# Acyl-CoA thioester hydrolase (Marinilabiliaceae): nanobody interface notes

The target was an acyl-CoA thioester hydrolase from Marinilabiliaceae, possibly a single domain of the full protein. Enzymes of this kind split the thioester bond that joins an acyl group to coenzyme A.

Target sequence: MRFSDVDGFGHINNGVYNDYYDLGRMYYMRDVLGWLPGDPARDDQLVVVHTETDFFRQIFLGQSIYVLTSVVDLGNRSLKMHQWLIEEGTDQPLSVCKSVMSCFRRSTGTSFPLPDEWRKAINNFETPR

The binder was a nanobody, a single antibody domain that recognises its target mainly through three loops, CDR1 to CDR3.

Starting binder sequence: QVQLVESGGGLVQAGGSLRLSCAASGFTIIRALVAWYRQAPGKEREWVAAIIPLSGDTRYADSVKGRFTISRDNAKNTVYLQMNSLKPEDTAVYYCNVIRIGVDEELERYWGQGTQVTVSA

Modelled complex:
């Protein structure tokens, strides 16, 4: 993450929460799956198709936020993520988000099975040693 | 059983350096938000630095920016706090704090027992 969450996401509306959650998912895909968002050569895409968000505390301008991301379930053509927003400095939970991502091919607009390579990477990362 | 063990504290002269370690067991440190906090006598515990899960991006309190560096060694399951250009104001008990998403998908929080840092004038 090259920019401060404060600098990039200092807004105090619901869009700010979604921006943090989007960033968390992007970093998970990059760091665990090796997937590079926005690569125009990639036909295989992992896209958000459902989210549910609970808000516990208001986010204020200038507040710094952490996002935690975990994959909690693997389906045939999808996966479920569970994410939390945490206030920097106090470590208080601000929000939780449950989401579903689906595998789609850009060229055909159709789904495909979650690749074995991605399953292995996720299982290795999520399994306690 | 999750455990956090801090070490590396001690007595040092102003301008000196120390490196604190937070060794974790019972979970994989790369999955966790790890922060250092400190508490001076008679004061509230204050946040010092943090390292973000996965990416390893770092955050610092203004009072320590440029002097302290947090880092993570995933192979040793350990987080470090390198403290340079120490000042008497840095005197405190330093605590390692971990937040992670547990196996039940709920947030889990753990504290170490602390390590004393004393900076003499």
């Amino acid at each position: 993450m090259r920019f401060s969450d404060v600098d990039g996401f200092g807004h105090i509306n619901n869009g700010v929460y979604n921006d943090y959650y989007d960033l968390g998912r992007m970093y998970y895909m990059r760091d665990v799956l090796g997937w590079l968002p926005g690569d125009p050569a990639r036909d295989d895409q992992l896209v958000v198709v459902h989210t549910e968000t609970d808000f516990f505390r208001q986010i204020f301008l200038g507040q710094s936020i952490y996002v935690l991301t975990s994959v909690v379930d693997l389906g045939n053509r999808s996966l479920k993520m569970h994410q939390w927003l945490i206030e920097e400095g106090t470590d208080q939970p601000l929000s939780v988000c449950k989401s579903v991502m689906s595998c789609f091919r850009r060229s055909t607009g159709t789904s495909f099975p979650l690749p074995d390579e991605w399953r292995k990477a996720i299982n290795n990362f999520e399994t306690p040693r | 059983q999750v455990q956090l063990v801090e070490s590396g504290g001690g007595l040092v002269q102003a301008g000196g350096s120390l490196r604190l370690s937070c060794a974790a067991s019972g979970f994989t440190i790369i999955r966790a938000l790890v922060a250092w906090y400190r508490q001076a006598p008679g004061k509230e515990r204050e946040w010092v630095a943090a390292i973000i899960p996965l990416s390893g991006d770092t955050r610092y309190a203004d009072s320590v920016k440029g002097r302290f560096t947090i880092s993570r060694d995933n192979a040793k399951n350990t987080v470090y706090l390198q403290m340079n250009s120490l000042k008497p104001e840095d005197t405190a008990v330093y605590y390692c704090n971990v937040i992670r998403i547990g196996v039940d998908e709920e947030l889990e929080r753990y504290w170490g027992q602390g390590t004393q840092v004393t900076v003499s004038a």

Both chains are numbered sequentially from their first residue. Every structure and every binding outcome on this page was computed by a prediction model; none was measured.

## The site and the starting contacts

The site combined target strands, helices and loops. Its strands offered Tyr66, Leu68, Thr69, Ser70, His82 and Trp84; its helices offered Tyr28, Asp31 and Phe125. Acidic Glu88 and Asp91 lay in loops.

In the starting model, CDR1 and CDR2 of the binder covered Tyr28, Tyr66 and Phe125, while CDR3 ran over Leu68, Trp84 and Ile86. Each step below changed one or two binder residues and was compared with the working design, meaning the best version up to that point.

## CDR3: positions 106, 101 and 99

The first step was E106I. Glu106 of the binder made only slight contact with target Trp84. Against the target, the E106I variant was predicted to perform far worse than the working design, which stayed unchanged. The model gave no reliable placement for Ile106, and the old residue's few contacts do not explain so large a drop.

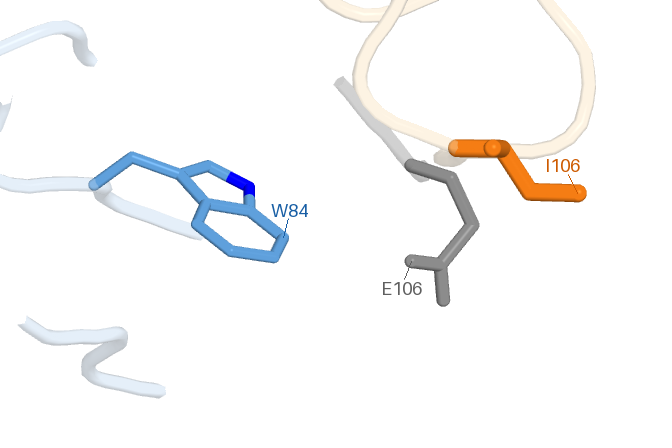
E106I in orange over the old side chain in gray, laid onto the earlier design's pose, with target Trp84 in blue. These views use one predicted model apiece and draw its polar contacts as dashes; a bond that most other predictions lack is treated as absent in the text.

The next step, I101S, changed a CDR3 residue that lay against target Leu68, Thr69, Ser70 and Trp84. Binding of this binder to the target, given I101S, was predicted to drop, so Ile101 was kept. Ser101 still touched Leu68 and gained a hydrogen bond to Trp84, but the backbone hydrogen bond from binder Glu105 to His82 was lost. The small polar side chain probably covered too little of this largely hydrophobic patch.

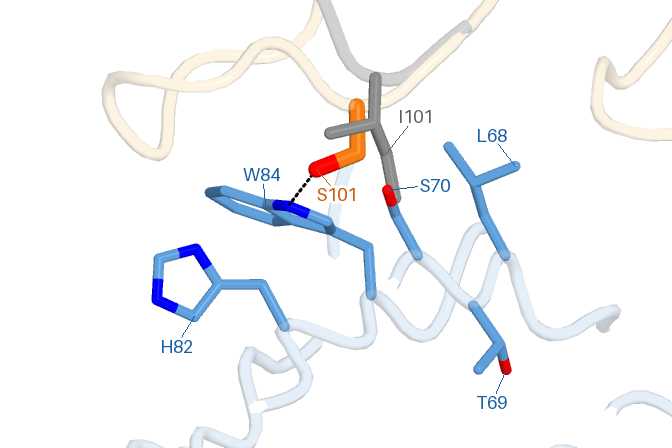
I101S beside target residues Leu68, Thr69, Ser70, His82 and Trp84.

I99Q followed. Ile99 rested against target Asp91. Tagged I99Q, the binder was now predicted to bind the target far less readily, and the mutation was dropped. Gln99 could not be placed with any confidence. Swapping a hydrophobic side chain for a polar one may have been the problem, though without a dependable model that is a guess.

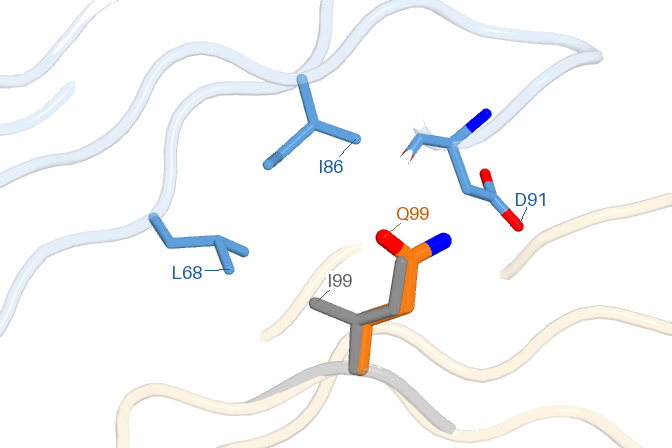
I99Q laid onto the earlier design's pose, near target residues Leu68, Ile86 and Asp91.

## CDR1: positions 31 and 33

R31W replaced an arginine that touched target Phe125 and Glu126, with a salt bridge to Glu126 and a side-chain hydrogen bond to that residue's backbone. Against the target, the R31W variant was predicted to perform far worse than the working design, and Arg31 stayed. No trustworthy position emerged for Trp31. Its large, rigid ring system may not have fitted here.

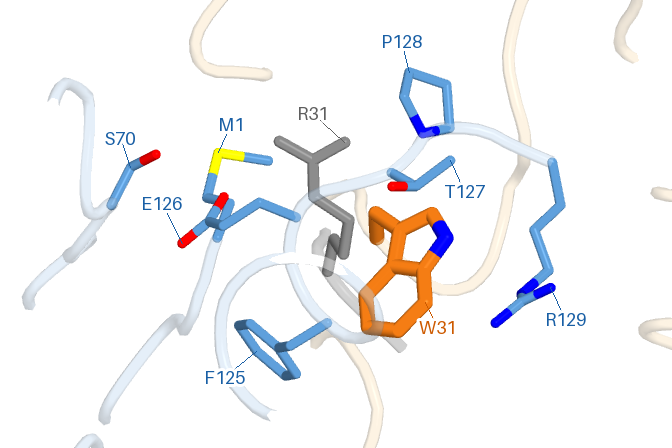
R31W near the target's Ser70, Phe125, Glu126 and Pro128.

The L33K mutation changed a leucine that touched only target Tyr66. Binding of this binder to the target, given L33K, was predicted to rise by a large margin, and Lys33 was carried forward in the working design. Lys33 kept the Tyr66 contact and formed salt bridges with Glu88 and Asp91. Binder Trp47 also gained a hydrogen bond to Glu88. A positive charge facing two acidic residues is the likely reason.

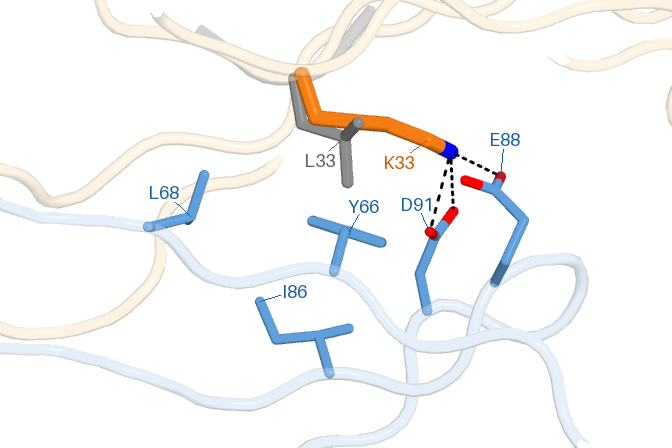
L33K with target residues Tyr66, Glu88 and Asp91 close by.

## CDR3 again: positions 103, 107, 101, 99 and 109

V103R changed a valine that only grazed target Pro128. Tagged V103R, the binder was now predicted to bind the target about as before, so Val103 was retained. Arg103 also did no more than graze Pro128, while the backbone of binder Asn74 gained a hydrogen bond to Arg129. With so little contact on either side of the change, a level result is unsurprising.

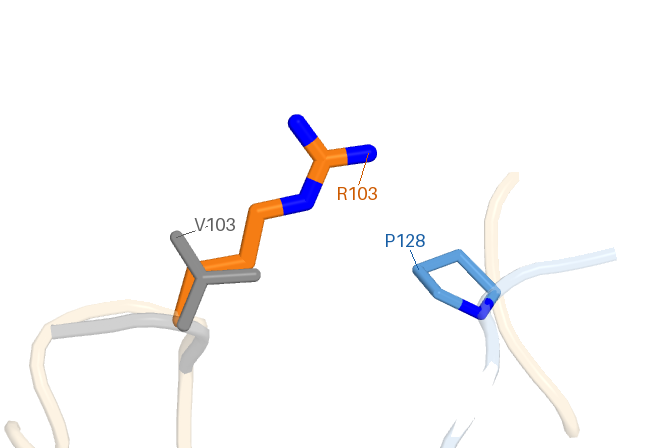
V103R next to target Pro128.

L107F enlarged a side chain that sat against target Trp84, Ile86 and Pro93. Against the target, the L107F variant was predicted to perform far worse than the working design, and Leu107 was restored. Phe107 kept all three contacts and added Leu68, but the backbone hydrogen bond from binder Glu105 to Trp84 disappeared. Perhaps the bulkier ring disturbed its surroundings; the direct contacts alone do not account for the loss.

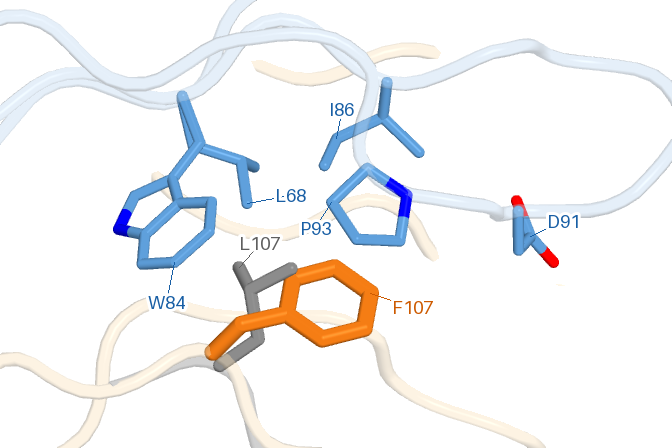
L107F among target residues Leu68, Trp84, Ile86 and Pro93.

I101Q returned to the isoleucine lying on Leu68, Thr69, Ser70 and Trp84 of the target. Binding of this binder to the target, given I101Q, was predicted to drop, and the mutation was not kept. Gln101 touched and hydrogen-bonded His82 and Trp84, but no longer reached Leu68. As with serine, new polar contacts probably failed to repay the lost hydrophobic cover.

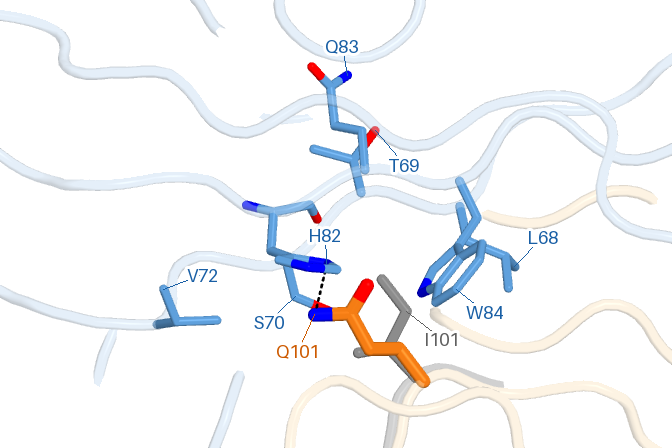
I101Q with target residues Leu68, Ser70, His82 and Trp84.

In V103Y, the valine at the edge of the site, barely in contact with target Pro128, became tyrosine. Tagged V103Y, the binder was now predicted to bind the target about as well as before, and valine stayed in the working design. Tyr103 lay more firmly against Pro128. That extra contact at the margin seems to have counted for little.

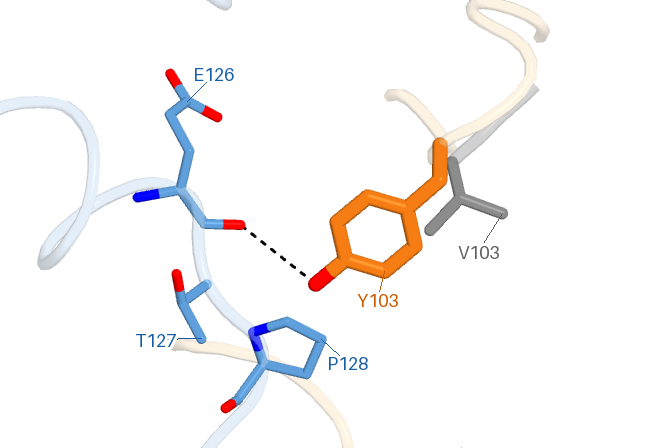
V103Y near target residues Glu126, Thr127 and Pro128.

I99M + R109N changed two residues near target Asp91: Ile99 touched it, and the side chain of Arg109 hydrogen-bonded to its backbone. Against the target, the I99M + R109N variant was predicted to perform on par with the working design, and neither mutation was adopted. Met99 preserved the Asp91 contact, while Asn109 made no lasting one. Methionine is also hydrophobic, which may be why it was tolerated, but the pair was never split.

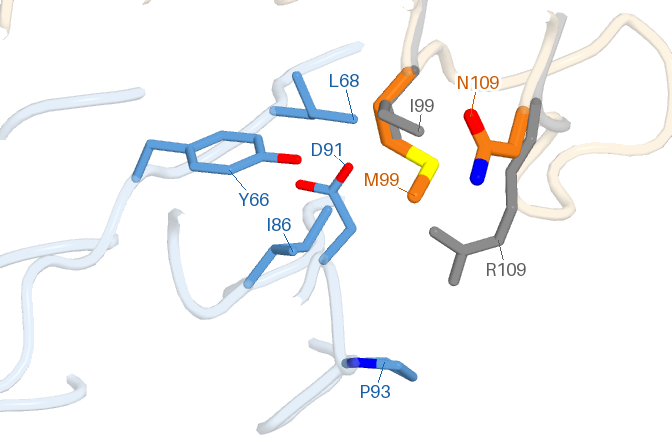
I99M + R109N around target residue Asp91, with Tyr66, Ile86 and Pro93 nearby.

## CDR1 and CDR2: positions 30 and 54

I30L + L54R altered two hydrophobic side chains. Ile30 touched target Phe125, and Leu54 touched Tyr27, Tyr28 and Phe125. Binding of this binder to the target, given I30L + L54R, was predicted to drop, so both residues were kept as they were. Leu30 moved to Asp31, and Arg54 held the two tyrosines but lost Phe125. The long charged side chain at 54 may have suited this spot poorly, since it gained no salt bridge; the separate effects remain unknown.

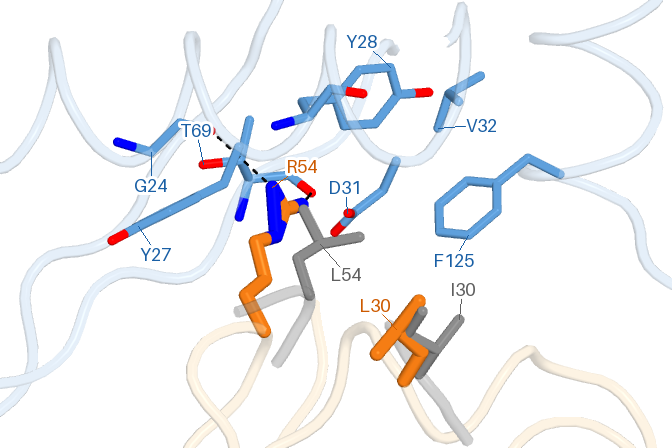
I30L + L54R facing target residues Tyr27, Tyr28, Asp31 and Phe125.

## CDR3: positions 101 and 105

I101Y put an aromatic ring where Ile101 covered target Leu68, Thr69, Ser70 and Trp84. Tagged I101Y, the binder was now predicted to bind the target far less readily, and Ile101 remained. Tyr101 hydrogen-bonded His82 and touched Ser70, Val72 and Trp84, but gave up Leu68 and Thr69. The larger side chain probably could not settle into the space isoleucine had used.

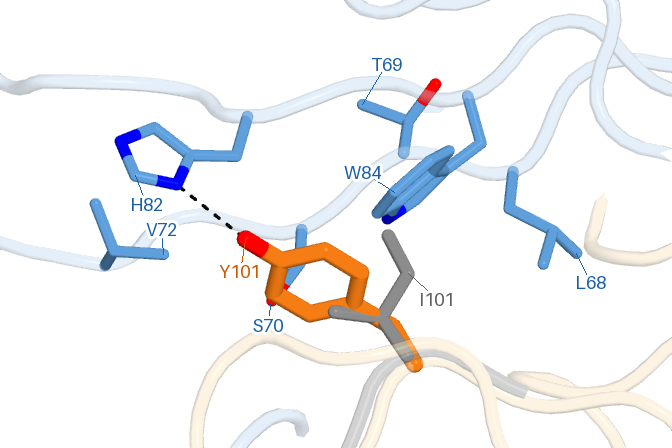
I101Y with target residues Leu68, Thr69, Val72, His82 and Trp84.

E105G removed a side chain that touched target Val72 and His82 and hydrogen-bonded to His82. The backbone at 105 also made hydrogen bonds to His82 and Trp84. Against the target, the E105G variant was predicted to perform better than the working design, and Gly105 was carried forward alongside Lys33. Both backbone hydrogen bonds survived. The glutamate side chain was apparently dispensable, and a smaller residue may sit more easily here.

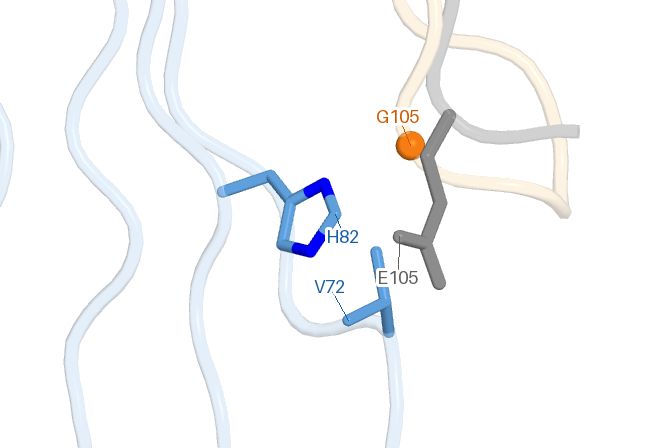
E105G beside target residues Val72 and His82.

## CDR1 and CDR3 together: positions 33 and 105

K33L + G105Y changed both of those positions. Lys33 touched target Tyr66 and held salt bridges to Glu88 and Asp91; Gly105 made backbone hydrogen bonds to His82 and Trp84. Binding of this binder to the target, given K33L + G105Y, was predicted to drop sharply, and the working design kept Lys33 and Gly105. Neither new residue could be placed reliably. Losing the positive charge probably hurt, but the share due to Tyr105 cannot be told apart.

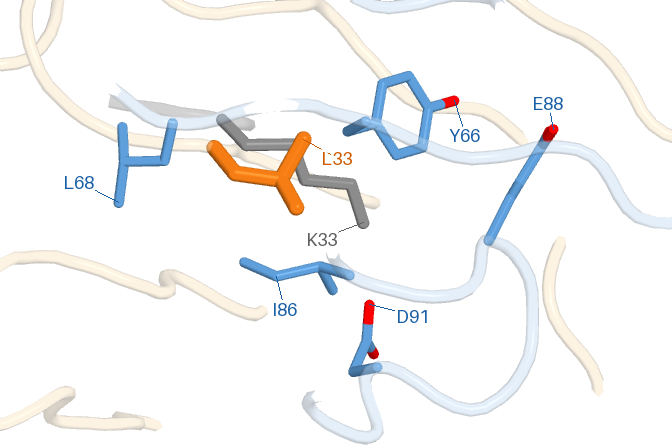
K33L, with target residues Tyr66, Glu88 and Asp91.

## CDR3: positions 101 and 105 revisited

I101F again replaced the isoleucine that covered target Leu68, Thr69, Ser70 and Trp84. Tagged I101F, the binder was now predicted to bind the target far less readily, and Ile101 stayed. Phe101 kept all four contacts and added His82, yet the backbone hydrogen bond from binder Gly105 to His82 was lost. Hydrophobic character alone was evidently not enough; the ring's bulk is the likelier fault.

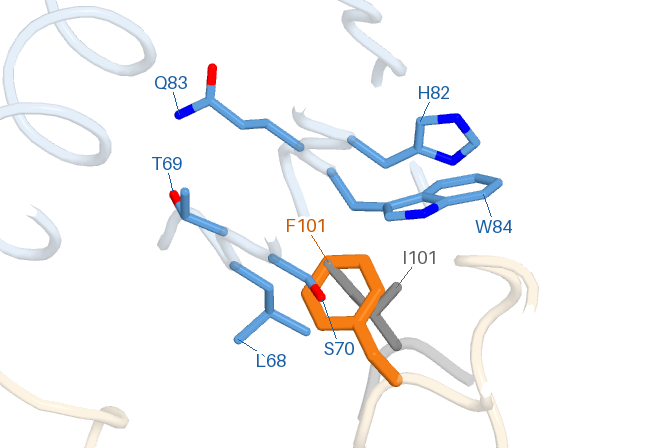
I101F among target residues Leu68, Thr69, Ser70, His82 and Trp84.

G105P changed the glycine whose backbone hydrogen-bonded to target His82 and Trp84. Against the target, the G105P variant was predicted to perform far worse than the working design, so Gly105 was kept. Pro105 touched His82 but retained only the backbone bond to Trp84. Proline's stiff backbone probably suited this stretch badly.

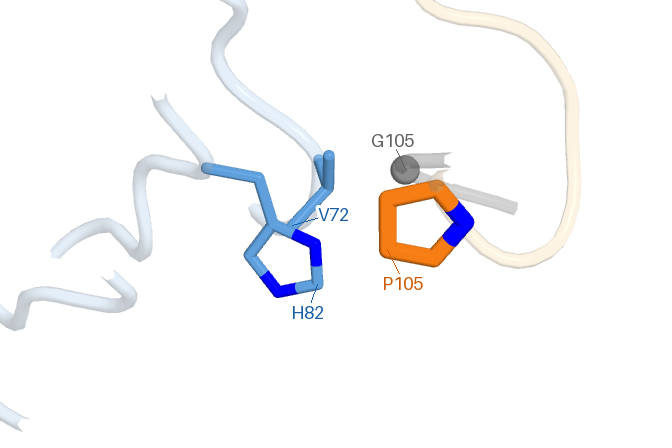
G105P near target residues Val72 and His82.

## CDR1 and CDR2: positions 31 and 54

R31H + L54N changed two neighbours of the target's helices. Arg31 touched Phe125 and bonded to Glu126 through a salt bridge and a hydrogen bond; Leu54 touched Tyr28 and Phe125. Binding of this binder to the target, given R31H + L54N, was predicted to rise, and both mutations joined the working design. His31 touched Tyr28 and Phe125, while Asn54 touched Tyr27 and hydrogen-bonded to Asp31. Lys33 lost its salt bridge to Glu88 in this model. The new polar link to Asp31 may have helped, but the two mutations were not tested apart.

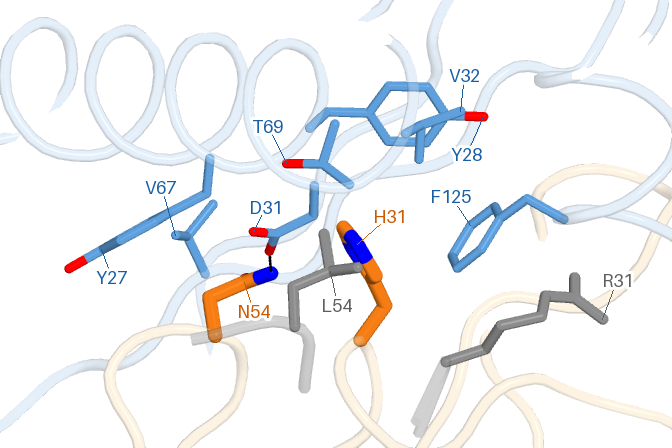
R31H + L54N against target residues Tyr27, Tyr28, Asp31 and Phe125.

## CDR3: the edge at position 103

V103Q changed the valine at the margin, which now lightly brushed target Val72. Tagged V103Q, the binder was predicted to bind the target about as before, and Val103 was left in place. Gln103 brushed Val72 and Thr127 just as lightly, in keeping with a position that contributes little.

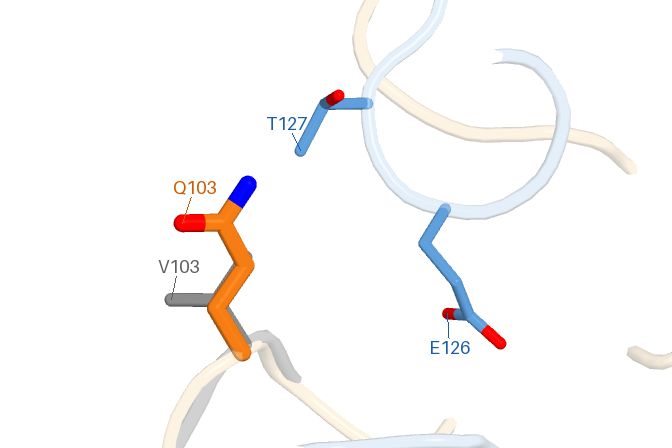
V103Q near target residues Glu126 and Thr127.

## The final design

The overall best was the working design carrying R31H + L33K + L54N + E105G. It was predicted to bind far better than the starting nanobody, with a confidently modelled interface.

Final binder sequence: QVQLVESGGGLVQAGGSLRLSCAASGFTIIHAKVAWYRQAPGKEREWVAAIIPNSGDTRYADSVKGRFTISRDNAKNTVYLQMNSLKPEDTAVYYCNVIRIGVDGELERYWGQGTQVTVSA

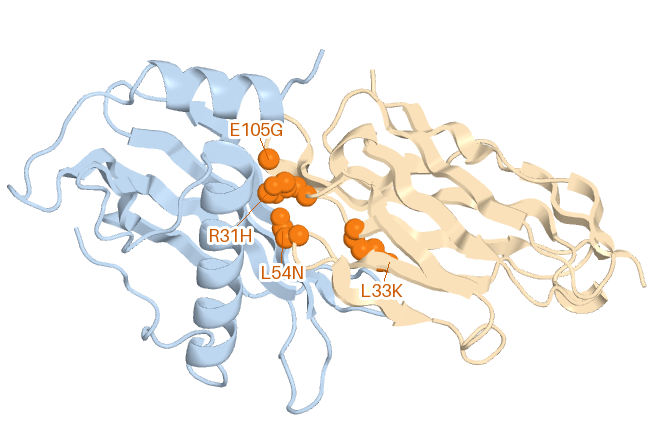
The whole final complex, target in pale blue and binder in pale orange, with the side chains that differ from the start as orange spheres.

## What this target wants from a binder

The predictions favor a positively charged side chain at binder position 33, facing target Glu88 and Asp91. Lysine gave a large predicted gain there, and the final model kept its salt bridge to Asp91.

At position 101 they favor isoleucine over Leu68, Thr69, Ser70 and Trp84. Small or polar replacements were predicted to be worse, and aromatic ones far worse. Leucine was likewise preferred to phenylalanine at 107. At 99 a hydrophobic residue looks safer than glutamine, although methionine was tried only together with R109N.

Position 105 favors glycine, whose backbone bonds to His82 and Trp84; proline should be avoided, and tyrosine is suspect but was tested only alongside K33L. Beside the helices, histidine at 31 with asparagine at 54 was favored as a pair, while tryptophan at 31 was not. Arginine at 54 is doubtful, having been tried only with I30L.

Glu106 is best left alone, even though its contacts do not show why. Position 103 accepted arginine, tyrosine and glutamine with little predicted change, so it offers freedom rather than a route to stronger binding.